Q: The target is a GNAT family acetyltransferase from Legionella.

Target sequence: MDEISYHYEAVVKKAELDIVEKGHIAAEAENGIVCNYALFYIAARDKENHLVGLLTAYTAFAEIYVEDLWVHSNYRKHKIGSTLLETLENQFKGKGYNNINLVTSAFQAPEFYKKCGYEVEFVRENKHHPKLTKTFFIKYFEDDIQHQGIIPNKIAFDKKLS

Starting binder sequence: MHRRRNAGRRGLVIEIRDDGRMYAYFAYVEGGKPKSEYLGADVTDDMFMAALELLRRILENDEFVDDPRAAARKLRELLASR

Here is the predicted structure of the unmutated complex.
């Protein structure tokens, strides 16, 4: 214990990263949980095969996290962003997932997600840099959620006896 | 939107082109450079879900982690078996 040292390391060996990942999988399995992690992209291209929009997301547990949504500036008025989100939603509805969630900053376009039917889950205010305030958005699938090892509880409380 | 983070990542790409057809690719990083391998055209929802499930299994196997082209071949074979 006294012989442990702590370092900043810009690069970690692949074999060491594999050990970390196997450790996470083992801990999940000990709890009867499967992460089912998978990264994927939905890309929109024009007829000349130029990328005009990209949605980056991954599955994890009972959720889908949108890491990035980008639309080429020349195509903003073409509903590419909403089409990418709808494609994602249609792909995963009825597959046992609970929700799609994401976070965006105030200097970006948070009202776009409200128009796409996403709910504000909470706001993490940055009082010193208001343009960096983050809004956390979520869209729940219908009530027919099938498990991926986890069934999320939205609210659970007991009335205490005094 | 928040920024994309792709370095060191492996994933399926569903590409929607102007003709409305869906194409699939396997994206990875090799030598610090982004790469992709074509998997097939006319991808259905069921084919995508099957490929995603196979990808999850592939990521647990060191052989395919070390050889992304072998991983792409397995995914391509799955899609071609439709």
């Amino acid at each position: 214990m006294d012989e442990i040292s702590y370092h900043y390391e810009a690069v970690v060996k692949k074999a060491e990263l594999d050990i970390v990942e196997k450790g996470h999988i083992a801990a999940e399995a000990e709890n009867g949980i499967v992460c089912n992690y998978a990264l994927f992209y939905i890309a929109a291209r024009d007829k000349e095969n130029h990328l005009v929009g990209l949605l980056t997301a991954y599955t994890a547990f009972a959720e889908i996290y949108v890491e990035d949504l980008w639309v080429h500036s020349n195509y903003r008025k073409h509903k590419i962003g909403s089409t990418l989100l709808e494609t994602l939603e249609n792909q995963f509805k009825g597959k046992g997932y609970n929700n799609i969630n994401l976070v965006t900053s105030a200097f970006q376009a948070p009202e776009f997600y409200k128009k796409c039917g996403y709910e504000v889950e909470f706001v993490r205010e940055n009082k010193h840099h208001p343009k960096l305030t983050k809004t956390f958005f979520i869209k729940y699938f219908e009530d027919d959620i099938q498990h991926q090892g986890i069934i999320p509880n939205k609210i659970a409380f007991d009335k205490k006896l005094s | 939107m928040h920024r994309r983070r792709n370095a060191g990542r492996r994933g399926l790409v569903i590409e929607i082109r102007d003709d409305g057809r869906m194409y699939a690719y396997f994206a990875y990083v090799e030598g610090g450079k982004p790469k992709s391998e074509y998997l097939g055209a006319d991808v259905t929802d069921d084919m995508f879900m099957a490929a995603l499930e196979l990808l999850r299994r592939i990521l647990e196997n060191d052989e395919f982690v070390d050889d992304p082209r072998a991983a792409a071949r397995k995914l391509r074979e799955l899609l071609a078996s439709r």

All structures here are computed models, so every effect on binding is a prediction rather than a measurement.

What happens when the binder takes the substitutions M1Y and E15D together?

A: Predicted affinity falls. Position 1 is in a loop at the start of the chain, and position 15 is in the first strand. Neither this variant nor the starting design is placed reliably on the target, so contacts cannot explain the drop. The starting design remains the template, the best design so far, on which the next step builds.

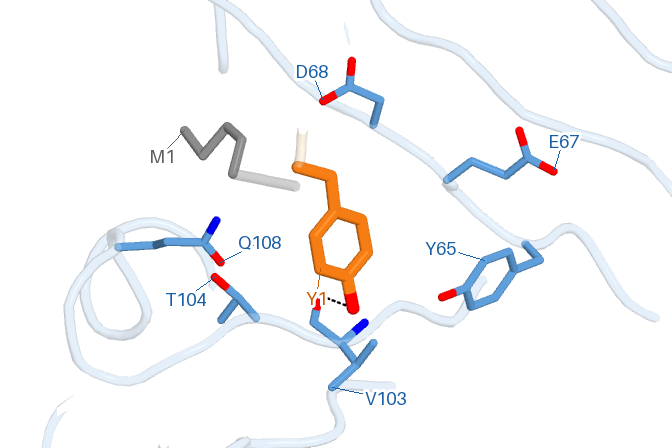
M1Y near target Y65, E67 and D68, with the old binder laid onto the new pose, the old side chain gray, the new one orange and target residues blue. In every panel, a dashed line is a polar contact in that particular model; the text follows the consensus of the predictions, so the two can differ.

Q: What about F48H, in the binder's first helix?

A: This variant is a poorer predicted binder. Histidine is smaller and more polar than phenylalanine, but with both poses uncertain, the loss cannot be tied to a particular contact. F48 stays.

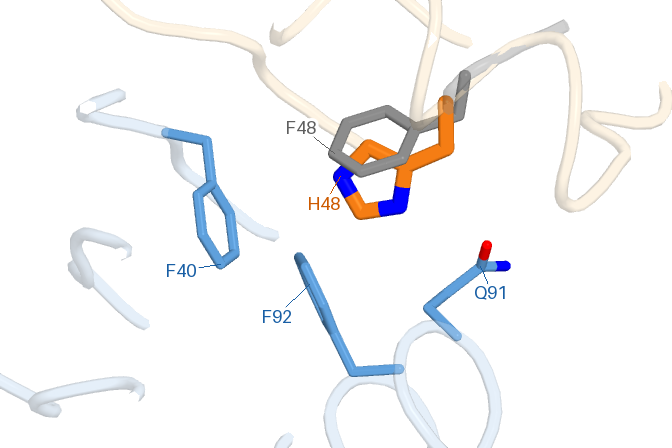
F48H with target F40, Q91 and F92.

Q: How does the loop substitution R5Y fare?

A: It is predicted to bind worse. A flexible, positive side chain gives way to a neutral aromatic one, and the binder still has no dependable placement from which to read a cause. The template keeps R5.

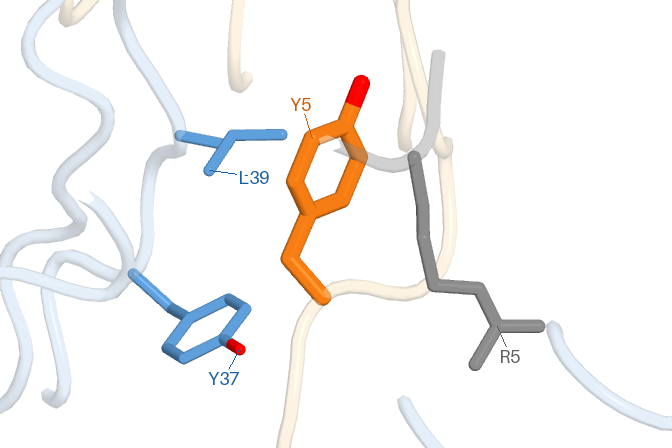
R5Y near target Y37 and L39, with the old binder superimposed on the new pose.

Q: And D18M in a binder loop, paired with L52K in the first helix?

A: Predicted affinity decreases. The pair removes a negative charge from the loop and puts a positive one in place of a hydrophobic helix residue. The binding geometry is unresolved before and after, and either substitution could be responsible. Neither is kept.

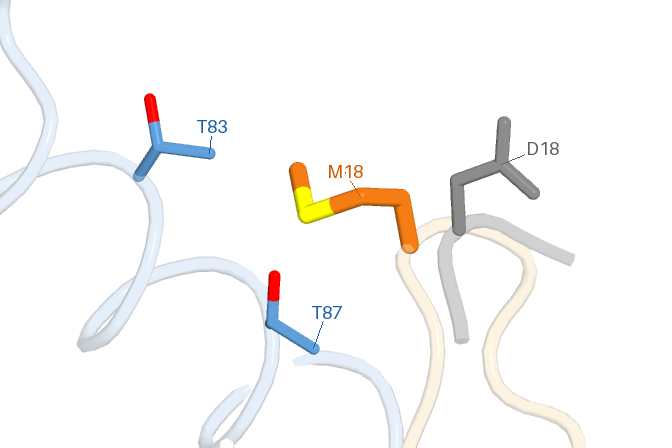
D18M near target T83 and T87, with the old binder overlaid on the new pose.

Q: What comes of G11A in the first strand together with D62R in a loop?

A: Predicted affinity rises, and the binder now has a well-defined pose. Its A11 rests against target L39 and Y41. Its R62 forms a salt bridge with target D18, although it also lies near the like charge of target K22.

Alanine adds a methyl group and restricts the backbone more than glycine does, which may steady the strand, while arginine complements an acidic residue that aspartate would repel. Both are plausible contributions, but this step cannot separate them. The pair enters the template.

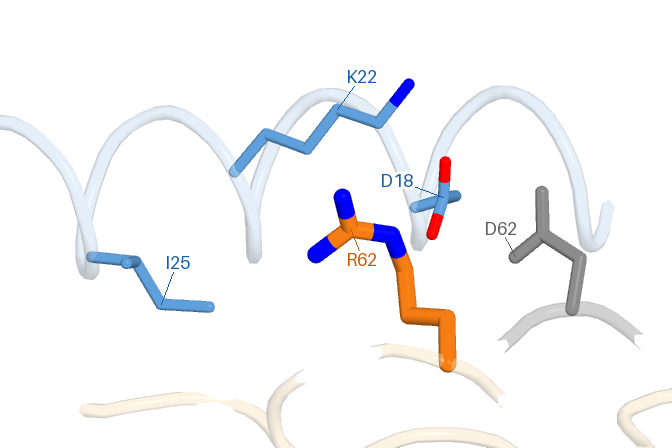
D62R with target D18, K22 and I25, the old binder laid onto the new pose.

Q: What does a larger side chain at binder position 11 do, as in A11Y?

A: Predicted affinity falls sharply. Alanine fits against target L39 and Y41, whereas with tyrosine the binder can no longer be placed with confidence. A likely reading is that this site has room for a methyl group but not for a bulky ring. A11 is retained.

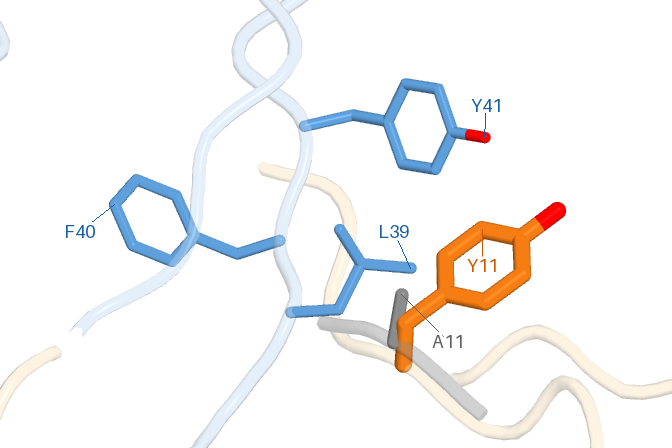
A11Y with target L39, F40 and Y41.

Q: Suppose the first helix takes both F48Y and L54W?

A: That design is a far poorer predicted binder, with no reliable pose. In the template, binder F48 nestles against target F40, Q91 and F92, while binder L54 only grazes target L161. Tyrosine may push a hydroxyl into a largely nonpolar patch, or tryptophan may be too large for its surroundings. Their effects cannot be told apart, and both are dropped.

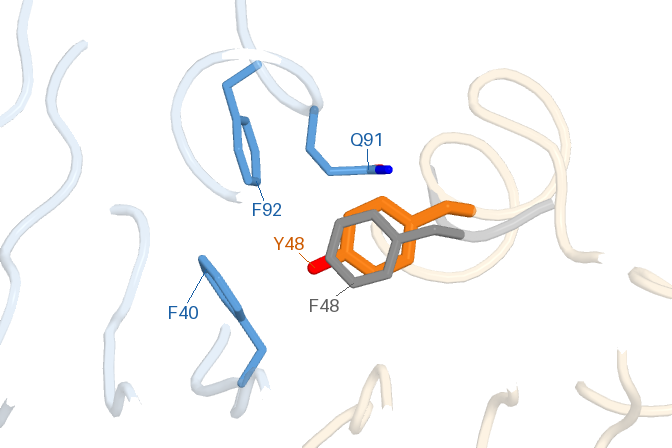
F48Y with target F40, Q91 and F92.

Q: How about F48L alone?

A: It is predicted to bind much worse, and the pose again becomes uncertain. Leucine is hydrophobic too, so nonpolar character alone seems insufficient. The broad, flat ring of phenylalanine probably matches target F40 and F92 in a way that a branched side chain cannot. The template is unchanged.

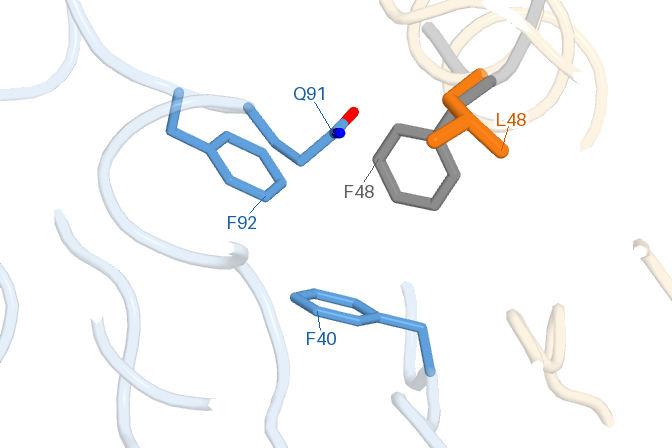
F48L beside target F40, Q91 and F92.

Q: What is the effect of D18A in the binder?

A: Predicted affinity increases. The aspartate contacts only target K47. Alanine lies against both D46 and K47, and its backbone makes a hydrogen bond with the backbone of target R45. Removing a negative charge near target D46 may let the loop settle closer.

Contacts also shift elsewhere. Binder R5 gains a salt bridge with target E28, binder R62 trades packing against target D18 for packing against E21 while keeping its salt bridge, and binder R57 loses contact with target L161. D18A is carried forward.

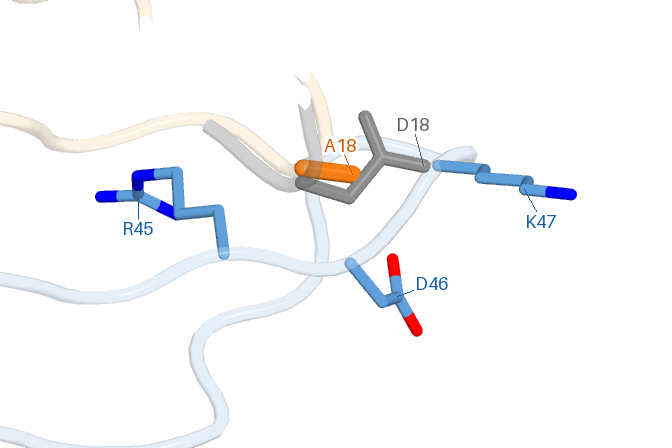
D18A with target R45, D46 and K47.

Q: What does the charge reversal E60R do in the first helix?

A: Predicted affinity is about the same. Binder E60 sits near target E28, a like charge, and arginine removes that pairing and contacts target V34. Binder R3 also gains a salt bridge with target E28 and binder R62 regains packing against target D18, while binder R4 loses contact with target Y37. These changes look favorable on balance, so the contacts do not explain the flat result. The template keeps E60.

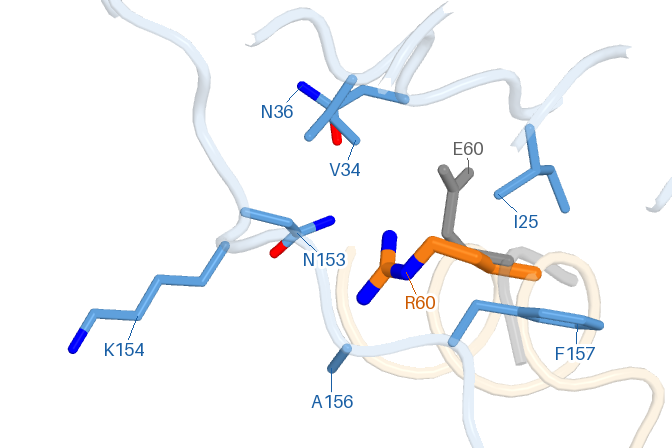
E60R with target residues including I25, V34, N36 and N153.

Q: And methionine in that helix, F48M?

A: Predicted affinity is lower. The binder still has a defined pose, but methionine reaches only target Q91, giving up F40 and F92. This supports the inference that contact with those two aromatic rings is what makes phenylalanine valuable here. F48 stays in place.

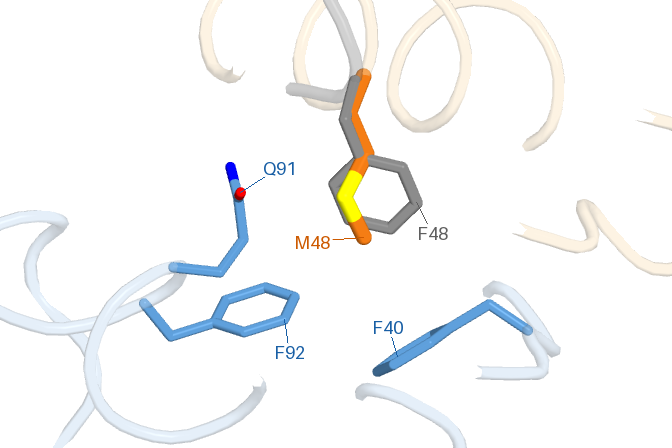
F48M near target F40, Q91 and F92.

Q: How does the binder respond to N6R, in a loop?

A: It is predicted to bind worse. Binder N6 lies against target E21 and hydrogen-bonds to it through its own backbone, whereas arginine makes only glancing contact. Elsewhere, binder R3 gains a salt bridge with target E28, and binder R4 comes away from target Y37. The lost hydrogen bond may account for the decline, and a nearby opposite charge evidently does not guarantee arginine a salt bridge. N6 is kept.

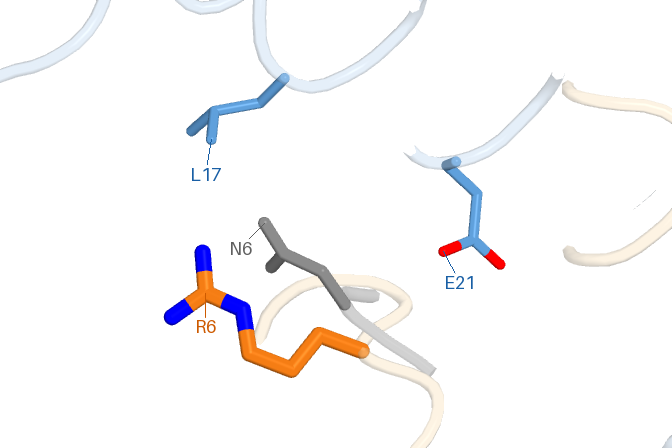
N6R with target L17 and E21.

Q: What if E15R in the strand is combined with F48T in the helix?

A: Predicted affinity decreases steeply, and no trustworthy pose remains. In the template, binder E15 forms a salt bridge with target R45, so arginine would turn attraction into repulsion. Threonine, small and polar, is unlikely to replace the ring of binder F48 against target F40, Q91 and F92. Either could do the damage, and neither is adopted.

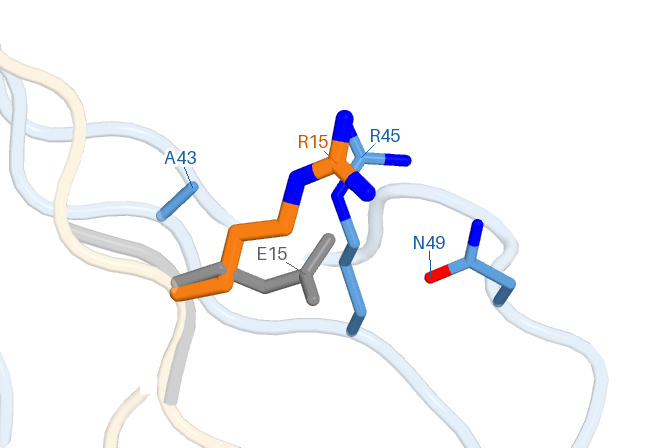
E15R with target A43, R45 and N49.

Q: What about the two loop substitutions A18R and R62E?

A: The result is a much poorer predicted binder, whose position on the target is unclear. Binder A18 sits close to target R45, D46 and K47, where a long, positive side chain could be crowded or repelled. Binder R62 pairs with target D18 and lies along E21, K22 and I25, so glutamate would face two acidic residues. The step does not show which matters more, and the template stays as it is.

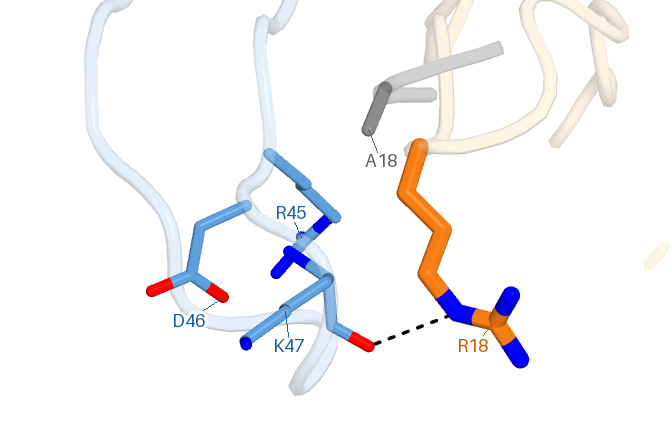
A18R beside target R45, D46 and K47.

Q: How does R56Q, in the first helix, turn out?

A: Predicted affinity is much higher. Binder R56 contacts target N36 and T59, with hydrogen bonds to the N36 backbone and to T59 and Y97. Glutamine keeps those hydrogen bonds and the N36 contact, but no longer packs against T59. Next door, binder L55 gains contact with target A38.

A shorter, neutral side chain may satisfy the same polar partners while letting the helix seat more snugly, though such modest contact changes do not fully explain so large a gain. This variant becomes the template.

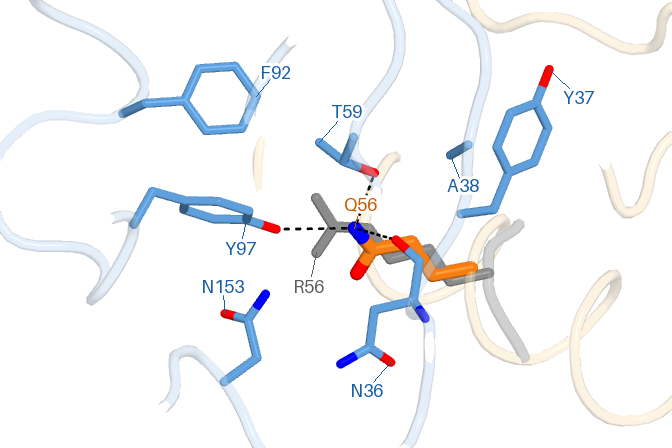
R56Q with target residues including N36, A38, T59 and Y97.

Q: Which design is best overall?

A: The one carrying G11A, D18A, R56Q and D62R. It is predicted to bind far better than the starting design, and its interface is modeled with confidence.

Its sequence: MHRRRNAGRRALVIEIRADGRMYAYFAYVEGGKPKSEYLGADVTDDMFMAALELLQRILENREFVDDPRAAARKLRELLASR

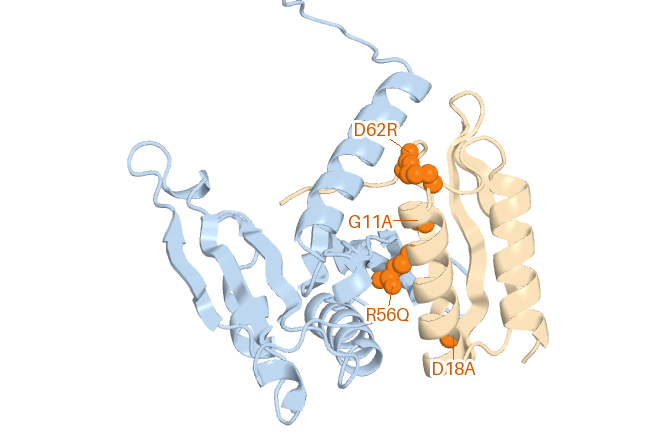
The whole final complex, with the target pale blue, the binder pale orange and the side chains that differ from the start as orange spheres.

Q: What does this target want from a binder?

A: The predictions favor a strand that pairs with the target's own, with binder L12, I14 and I16 making backbone hydrogen bonds along target L39, Y41, A43 and R45. Alanine suits the flanking binder positions 11 and 18, and binder E15 supplies a negative partner for target R45.

On the binder's helix, they favor phenylalanine at 48, which joins M49 and L52 in covering the patch around target F40 and F92. Position 56 does better with neutral, hydrogen-bonding glutamine than with arginine against target N36, T59 and Y97. In the binder's loops, R3, R5 and R62 meet the acidic helix face formed by target D18, E21 and E28, although adding arginine at binder position 6 or 60 brings no predicted gain.

The predictions argue against a bulky ring at binder position 11 and against replacing F48, even with leucine or methionine. Reversing the charge of binder E15 or R62, or putting arginine at 18 or lysine at 52, also looks unfavorable, but that evidence comes only from paired substitutions.